Mutations in a minibinder directed at the pyocin activator protein PrtN

The target was PrtN, a pyocin activator protein from Pseudomonadota, and the sequence used may represent a single domain of it. Its binding site combined an N-terminal helix, the loop after that helix, and neighboring strand and loop segments. The binder was a helical protein of 93 residues. All structures and binding effects described here were predicted by computation and were not measured in the laboratory.

Target sequence: MNTLFLLMAQYQKAAVSLNEISEEYLGMTPRRANELASANRLPLATFQLYSQKSPRMVHLSDLADWLDTQREAARKQWSKSQVS

Starting binder sequence: SEEDEEEQKKNLIAFLKFVIKHANKLSAYMKEKINTTDEEEEVTPEEFKVVVIIKKGLLKELKELDEIVGYDASEEKKKFKKVFKKFEKKYGN

Predicted starting complex, target first:
Amino acid sequence: MNTLFLLMAQYQKAAVSLNEISEEYLGMTPRRANELASANRLPLATFQLYSQKSPRMVHLSDLADWLDTQREAARKQWSKSQVS
Amino acid sequence: SEEDEEEQKKNLIAFLKFVIKHANKLSAYMKEKINTTDEEEEVTPEEFKVVVIIKKGLLKELKELDEIVGYDASEEKKKFKKVFKKFEKKYGN
């Protein structure tokens, strides 16, 4: 079962607020994540549903793709450190 | 303002279509599992529970968005529910 489906089961929706994922998945405070998002320096695209005062949201498909990329890079690095 | 309201409606319709896209991705997964004959590729009871959770969440999201924007997603919902019914018949207890 792929990453996107597991995230959708976790959050039970197609997108999540940046605030909800900043610490768990990005390792930074919501304040810092929003600063980076406003500067277009966050590794995830964000959007706002209602207004410029609405929470920044992230599509779970984008989060899943980013996590899979990080996971693949880590797996390659880990496998290089292991003796076959 | 009228411009803010148009932007809100545009954003909500785009998001509704994105939710439909996610429902279509789950439908594609379910169709693949309905049609598989490989025991290694079959859905486990734990995976079935995950699909049920996702399906319920997506249908709730579609209902809430339909009420806000007045977009008719009835055909997309019908197709999604039909695929789930077949999936449940094969893997549900």

In the starting model, binder helix 1 ran from target L49 and Y50, past H59, to M1 and F5. Binder helix 2 lay along the target's N-terminal helix and reached K13 and A14 in the following loop. Each round introduced a mutation into the best design so far, termed the template, and compared the variant with it.

Round 1. Computationally, the binder carrying F80->L bound far less favorably than the template. Binder F80 lay in helix 3 and made no steady contact with the target, yet the leucine variant could not be placed on PrtN with confidence. Interface contacts did not explain this. The larger aromatic side chain may have supported the binder's own fold, and with it the helices facing the target. The mutation was discarded.

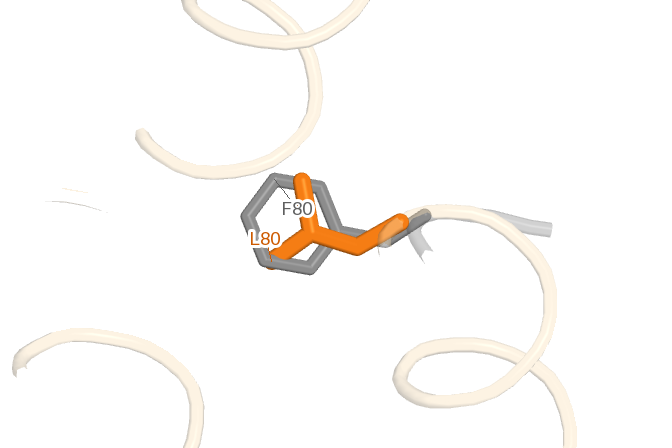
Binder F80->L, with the old side chain in gray and the new one in orange; target residues, blue in the close-ups, are too distant to be drawn here. In every panel, a dashed line is a polar contact in that particular model; the discussion ignores those that don't recur across predictions.

Round 2. Once F15->Y was made, the predicted interaction with the target was strengthened. Binder F15, in helix 1, had packed against target A15, F47, L49 and H59. Tyrosine kept these contacts, added packing against target A14, and formed hydrogen bonds to the backbone of A14 and A15. The gain probably arose because the ring still suited the largely hydrophobic patch while the added hydroxyl could reach the polar main chain beside it. This variant became the template.

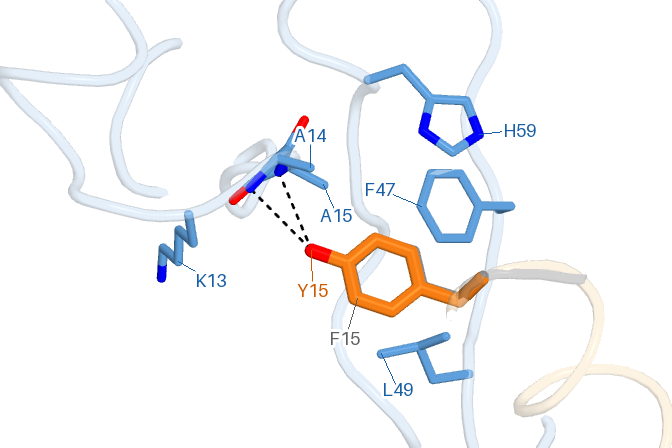
Binder F15->Y with target K13, A14, A15, F47, L49 and H59.

Round 3. The L12->W variant was predicted to engage the target less strongly than the template did. At this helix 1 position, leucine and tryptophan both rested against target L49 and Y50, so the larger side chain found no new partner. The contacts alone did not account for the decline, although the rigid indole may have fitted this loop surface less comfortably. Leucine was retained.

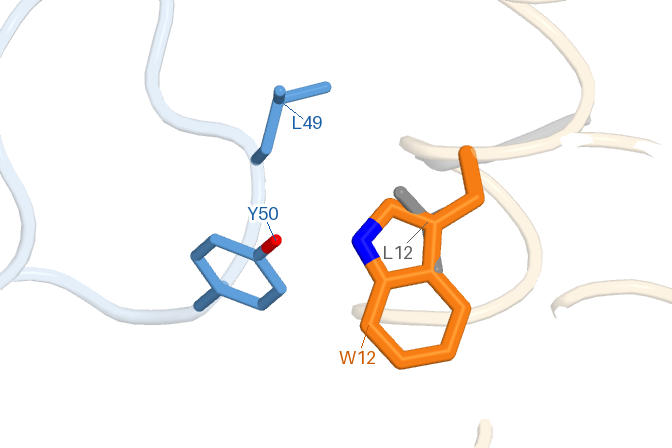
Binder L12->W with target L49 and Y50.

Round 4. The mutation L26->V was scored as about neutral for predicted binding. Binder L26, in helix 1, lay against F5 of the target's N-terminal helix, and valine preserved that contact. A shorter aliphatic side chain apparently sufficed to meet the aromatic ring. With no clear gain, the template was unchanged.

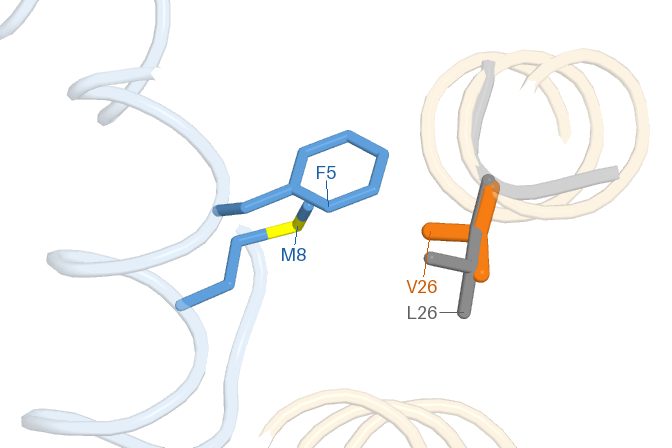
Binder L26->V with target F5 and M8.

Round 5. With E61->N, the modelled binder compared unfavorably with the template. Binder E61, in helix 2, had packed against target K13 and formed a hydrogen bond to the backbone of A14. Asparagine only grazed these residues, and a new contact between binder N11 and target L49 did not make up the difference. Being a methylene group shorter than glutamate, asparagine probably could not reach the loop backbone. The mutation was not kept.

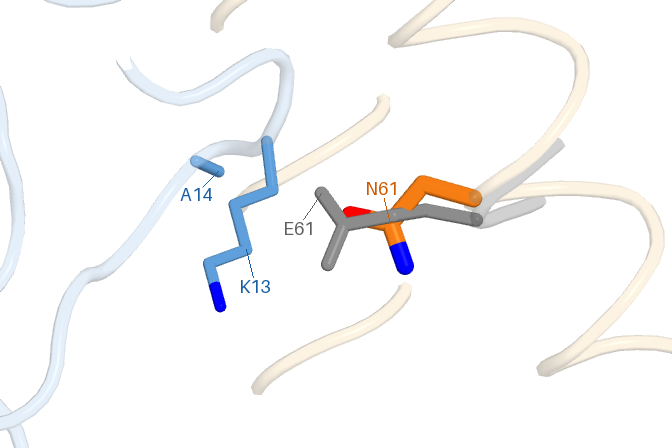
Binder E61->N with target K13 and A14.

Round 6. When L58->N was introduced, the predicted interaction was severely undermined. Binder L58, in helix 2, had packed against target M8, whereas the asparagine variant yielded no reliable model of the complex. Leucine is well matched to the nonpolar side chain of methionine, and a small polar amide presumably could not replace that packing. Leucine stayed in place.

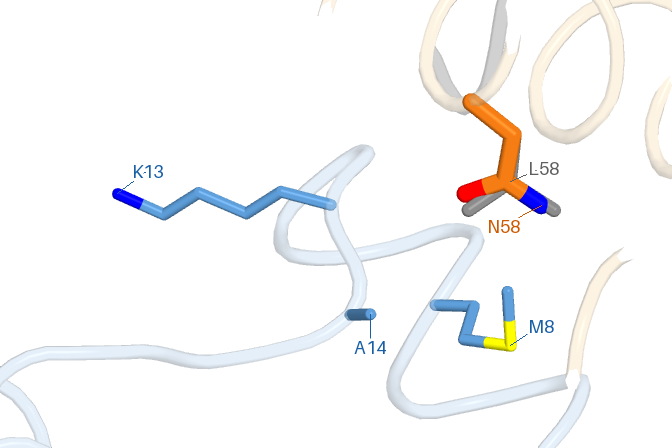
Binder L58->N with target M8, K13 and A14.

Round 7. The N11->I variant was computed to bind more weakly than the template. Binder N11, in helix 1, lay at the margin of the interface, making only glancing contact with target Q48 and L49, and isoleucine came no closer to packing on them. Added hydrophobicity thus brought no new interaction, though the contacts did not reveal why it was detrimental. The template kept asparagine.

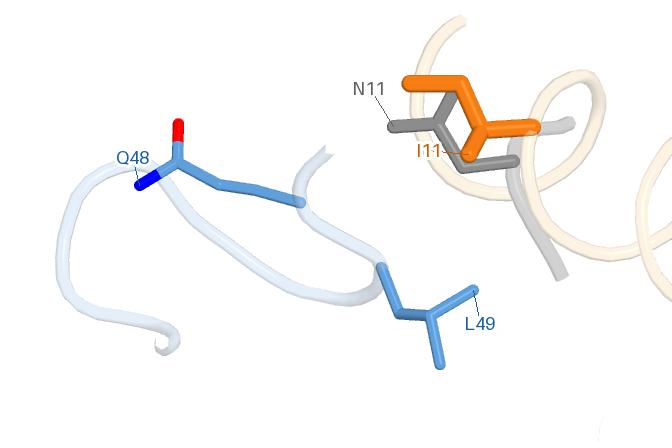
Binder N11->I with target Q48 and L49.

Round 8. The mutation H22->F proved strongly destabilizing for predicted binding. Binder H22, in helix 1, had contacted target L4, M8 and A14. Although these neighbors are nonpolar, the phenylalanine variant had no well-determined binding mode. The position may have lacked room for the larger ring, or may have needed a side chain capable of polar interactions. The mutation was rejected.

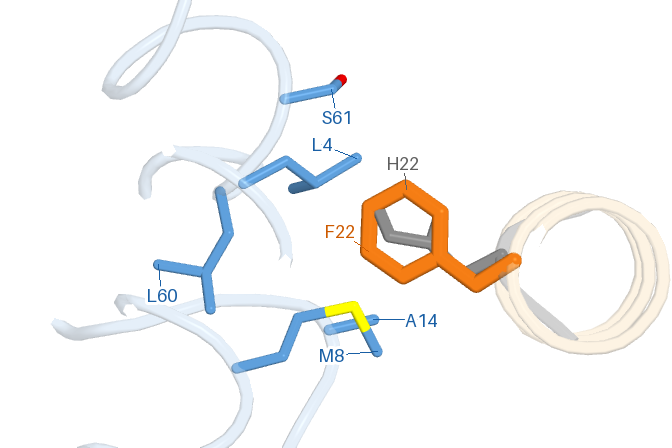
Binder H22->F with target L4, M8, A14, L60 and S61.

Round 9. In the calculations, the binder carrying L58->E bound much less favorably than the template. The leucine had rested on target M8, and with glutamate the binder's position on the target became uncertain. As with asparagine, loss of nonpolar packing was a likely cause, here perhaps compounded by the cost of removing water from a carboxylate. The template was unchanged.

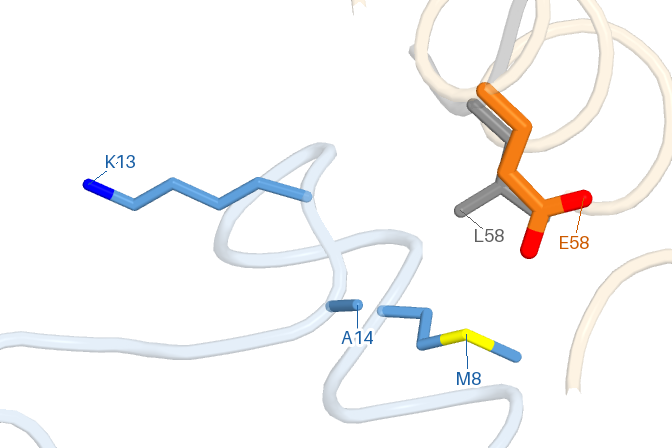
Binder L58->E, overlaid on the template's pose, with target M8, K13 and A14.

Round 10. After E61->L was made, the modelled interaction was greatly weakened. Glutamate had engaged target K13 and the backbone of A14, but no dependable complex was obtained with leucine. A leucine side chain cannot form hydrogen bonds and is also shorter than glutamate. Together with round 5, this suggested that the position needed a polar group with sufficient reach. Glutamate was retained.

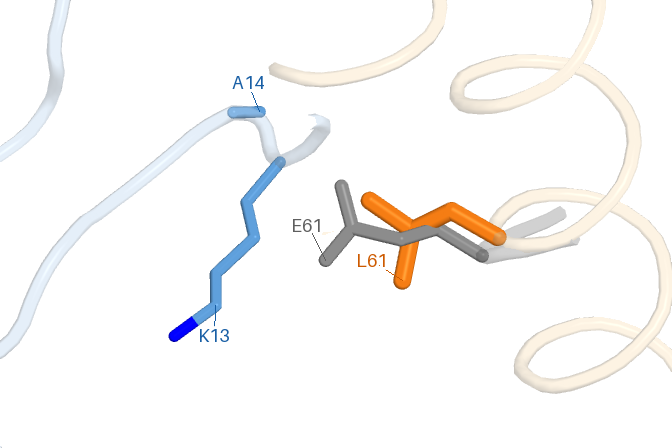
Binder E61->L with target K13 and A14.

Round 11. The E61->Q variant was predicted to engage the target about as strongly as the template did. Glutamine reproduced both the packing on target K13 and the hydrogen bond to the A14 backbone. Elsewhere, binder Y15 lost its hydrogen bond and packing with target A14, at no evident net cost. Since glutamine matches glutamate in length but is uncharged, reach and hydrogen bonding appeared to matter more than negative charge, despite the nearby lysine. The mutation was not carried forward.

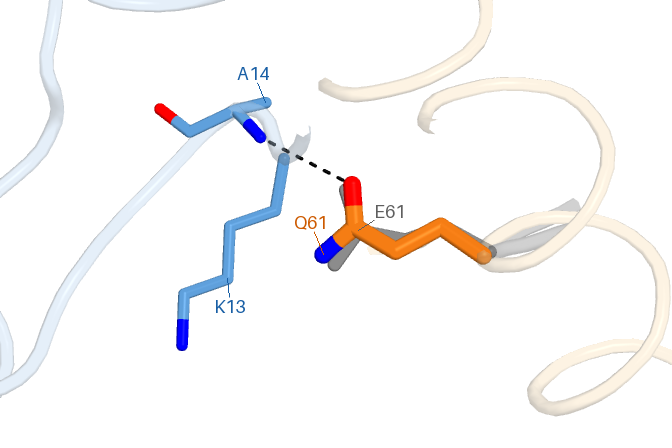
Binder E61->Q with target K13 and A14.

Round 12. The mutation V50->Y was essentially neutral for computed binding. Binder V50, in helix 2, had touched target M1, and tyrosine extended this contact to L6 and A9 along the target's N-terminal helix. The position evidently had room for an aromatic ring, but the contacts did not show why the broader packing brought no benefit. Valine was kept.

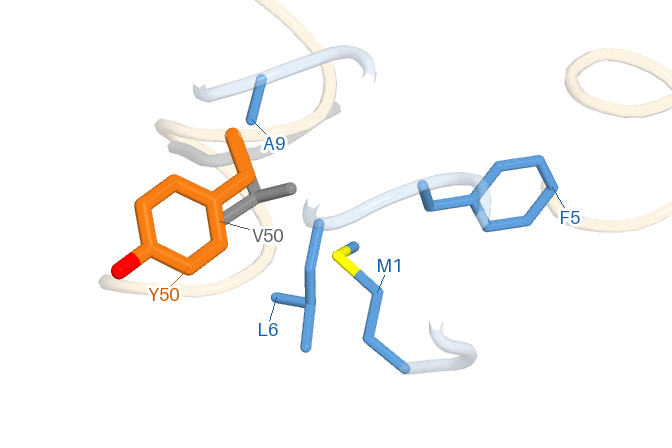
Binder V50->Y with target M1, F5, L6 and A9.

Round 13. Computationally, the binder carrying H22->D bound more favorably than the template. Histidine had contacted target L4, M8 and A14, whereas aspartate touched only M8, so the gain was not explained by any added contact. Taken with the phenylalanine result in round 8, it suggested that a smaller, more polar side chain suited this position, possibly by relieving crowding between the proteins. This variant, which also carried Y15, became the template.

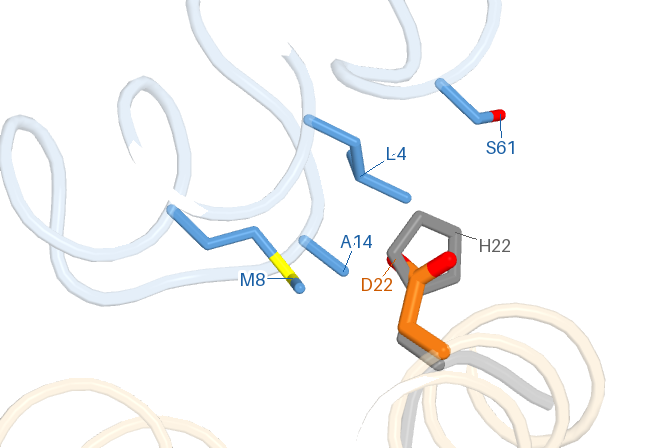
Binder H22->D with target L4, M8, A14 and S61.

Round 14. Once F18->H was made, the predicted interaction became stronger. In the template, binder F18 of helix 1 packed against target H59. Histidine maintained this packing and added hydrogen bonds to target H59 and S61. Its imidazole offered a flat ring together with nitrogen atoms able to donate or accept hydrogen bonds, which probably suited these polar neighbors better than a phenyl group. The mutation joined Y15 and D22 in the new template.

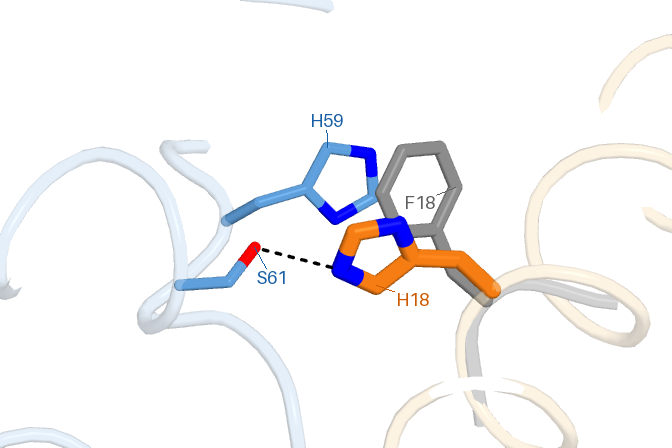
Binder F18->H with target H59 and S61.

Round 15. The K81->E variant was expected to bind about as well as the template. Neither lysine nor glutamate at this helix 3 position made a steady contact with the target. Tolerance of the charge reversal was consistent with a side chain exposed to solvent, in contrast to the sensitivity of the adjacent binder F80. Lysine was retained.

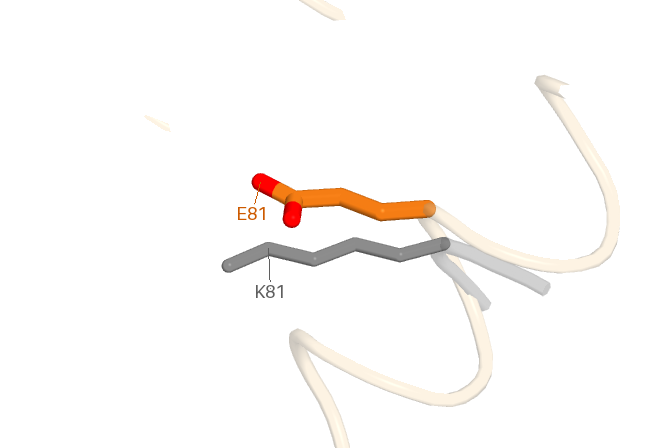
Binder K81->E, with no target residue close enough to be drawn.

Round 16. For L58->K, the predicted effect on binding was highly destabilizing. Leucine had packed on target M8, and the lysine variant gave no trustworthy arrangement of the complex. Neutral polar, acidic and basic replacements had now all fared very poorly. Loss of the hydrophobic side chain was therefore a likelier cause than any particular charge, whether it acted through target M8 or through the binder's own packing. The mutation was discarded.

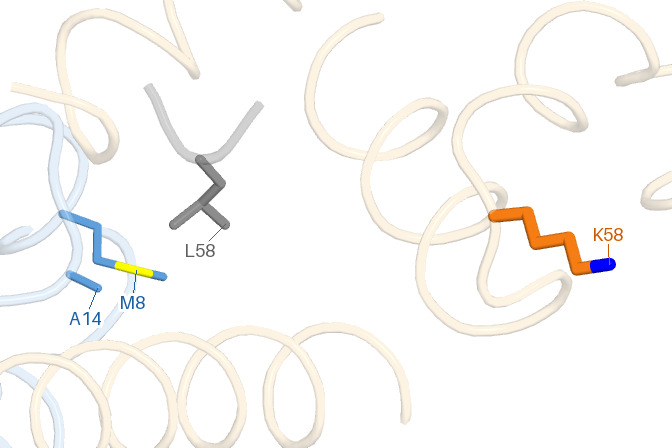
Binder L58->K, overlaid on the template's pose, with target M8 and A14.

Round 17. In the model, the binder carrying I54->V bound comparably to the template. Valine preserved the contacts of this helix 2 position with target F5, M8 and A9. Binder V50 additionally packed against target F5 and L6, while binder Y15 lost its packing on target A14. Small adjustments of this kind may have offset the removal of a methylene group. The template kept isoleucine.

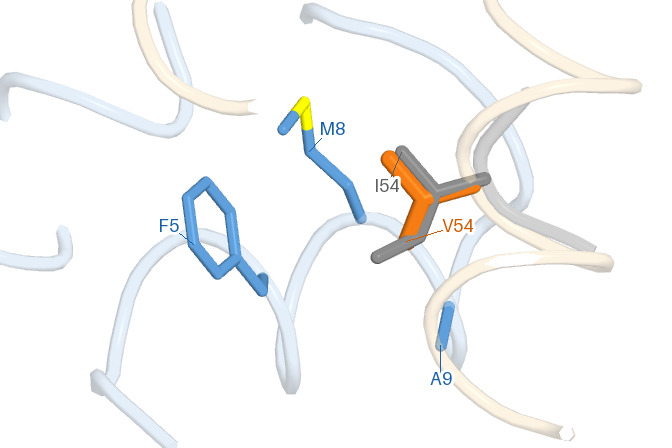
Binder I54->V with target F5, M8 and A9.

The best design overall was the template established in round 14, which combined F15->Y, H22->D and F18->H, all in helix 1. Its predicted binding was far better than that of the starting design, and its interface was modelled with confidence. In this model, binder Y15 was hydrogen-bonded to the backbone of target A15 and packed against A14 without the earlier hydrogen bond to it.

Final binder sequence: SEEDEEEQKKNLIAYLKHVIKDANKLSAYMKEKINTTDEEEEVTPEEFKVVVIIKKGLLKELKELDEIVGYDASEEKKKFKKVFKKFEKKYGN

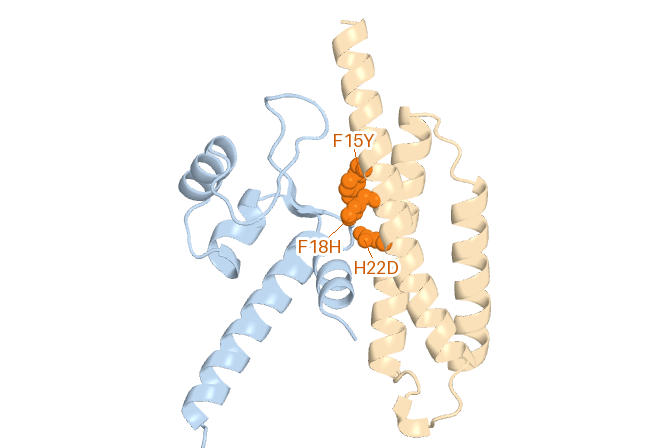
The whole final complex, with the target in pale blue, the binder in pale orange, and side chains that differ from the start as orange spheres.

Overall, the predictions favored hydrophobic packing along the target's N-terminal helix, with polar groups placed where the target offered hydrogen-bonding partners. On the hydrophobic side, they favored leucine at binder position 58 against target M8, and aliphatic residues at positions 26 and 54 against target F5, where valine also served. Leucine was preferred to tryptophan at binder position 12, facing target L49 and Y50. Binder Q8, K25, Y29, E47 and I53 also lined the final interface but were not varied.

For polar contacts, the predictions favored tyrosine at binder position 15, covering target F47, L49 and H59 while bonding to the A15 backbone, and histidine at position 18, facing target H59 and S61. They favored the small, polar aspartate at position 22, and glutamate or glutamine at position 61 to reach the backbone of target A14. They disfavored polar or charged residues at binder position 58, phenylalanine at 22, shorter or nonpolar side chains at 61, isoleucine at 11, and leucine in place of binder F80, even though that residue lay outside the interface.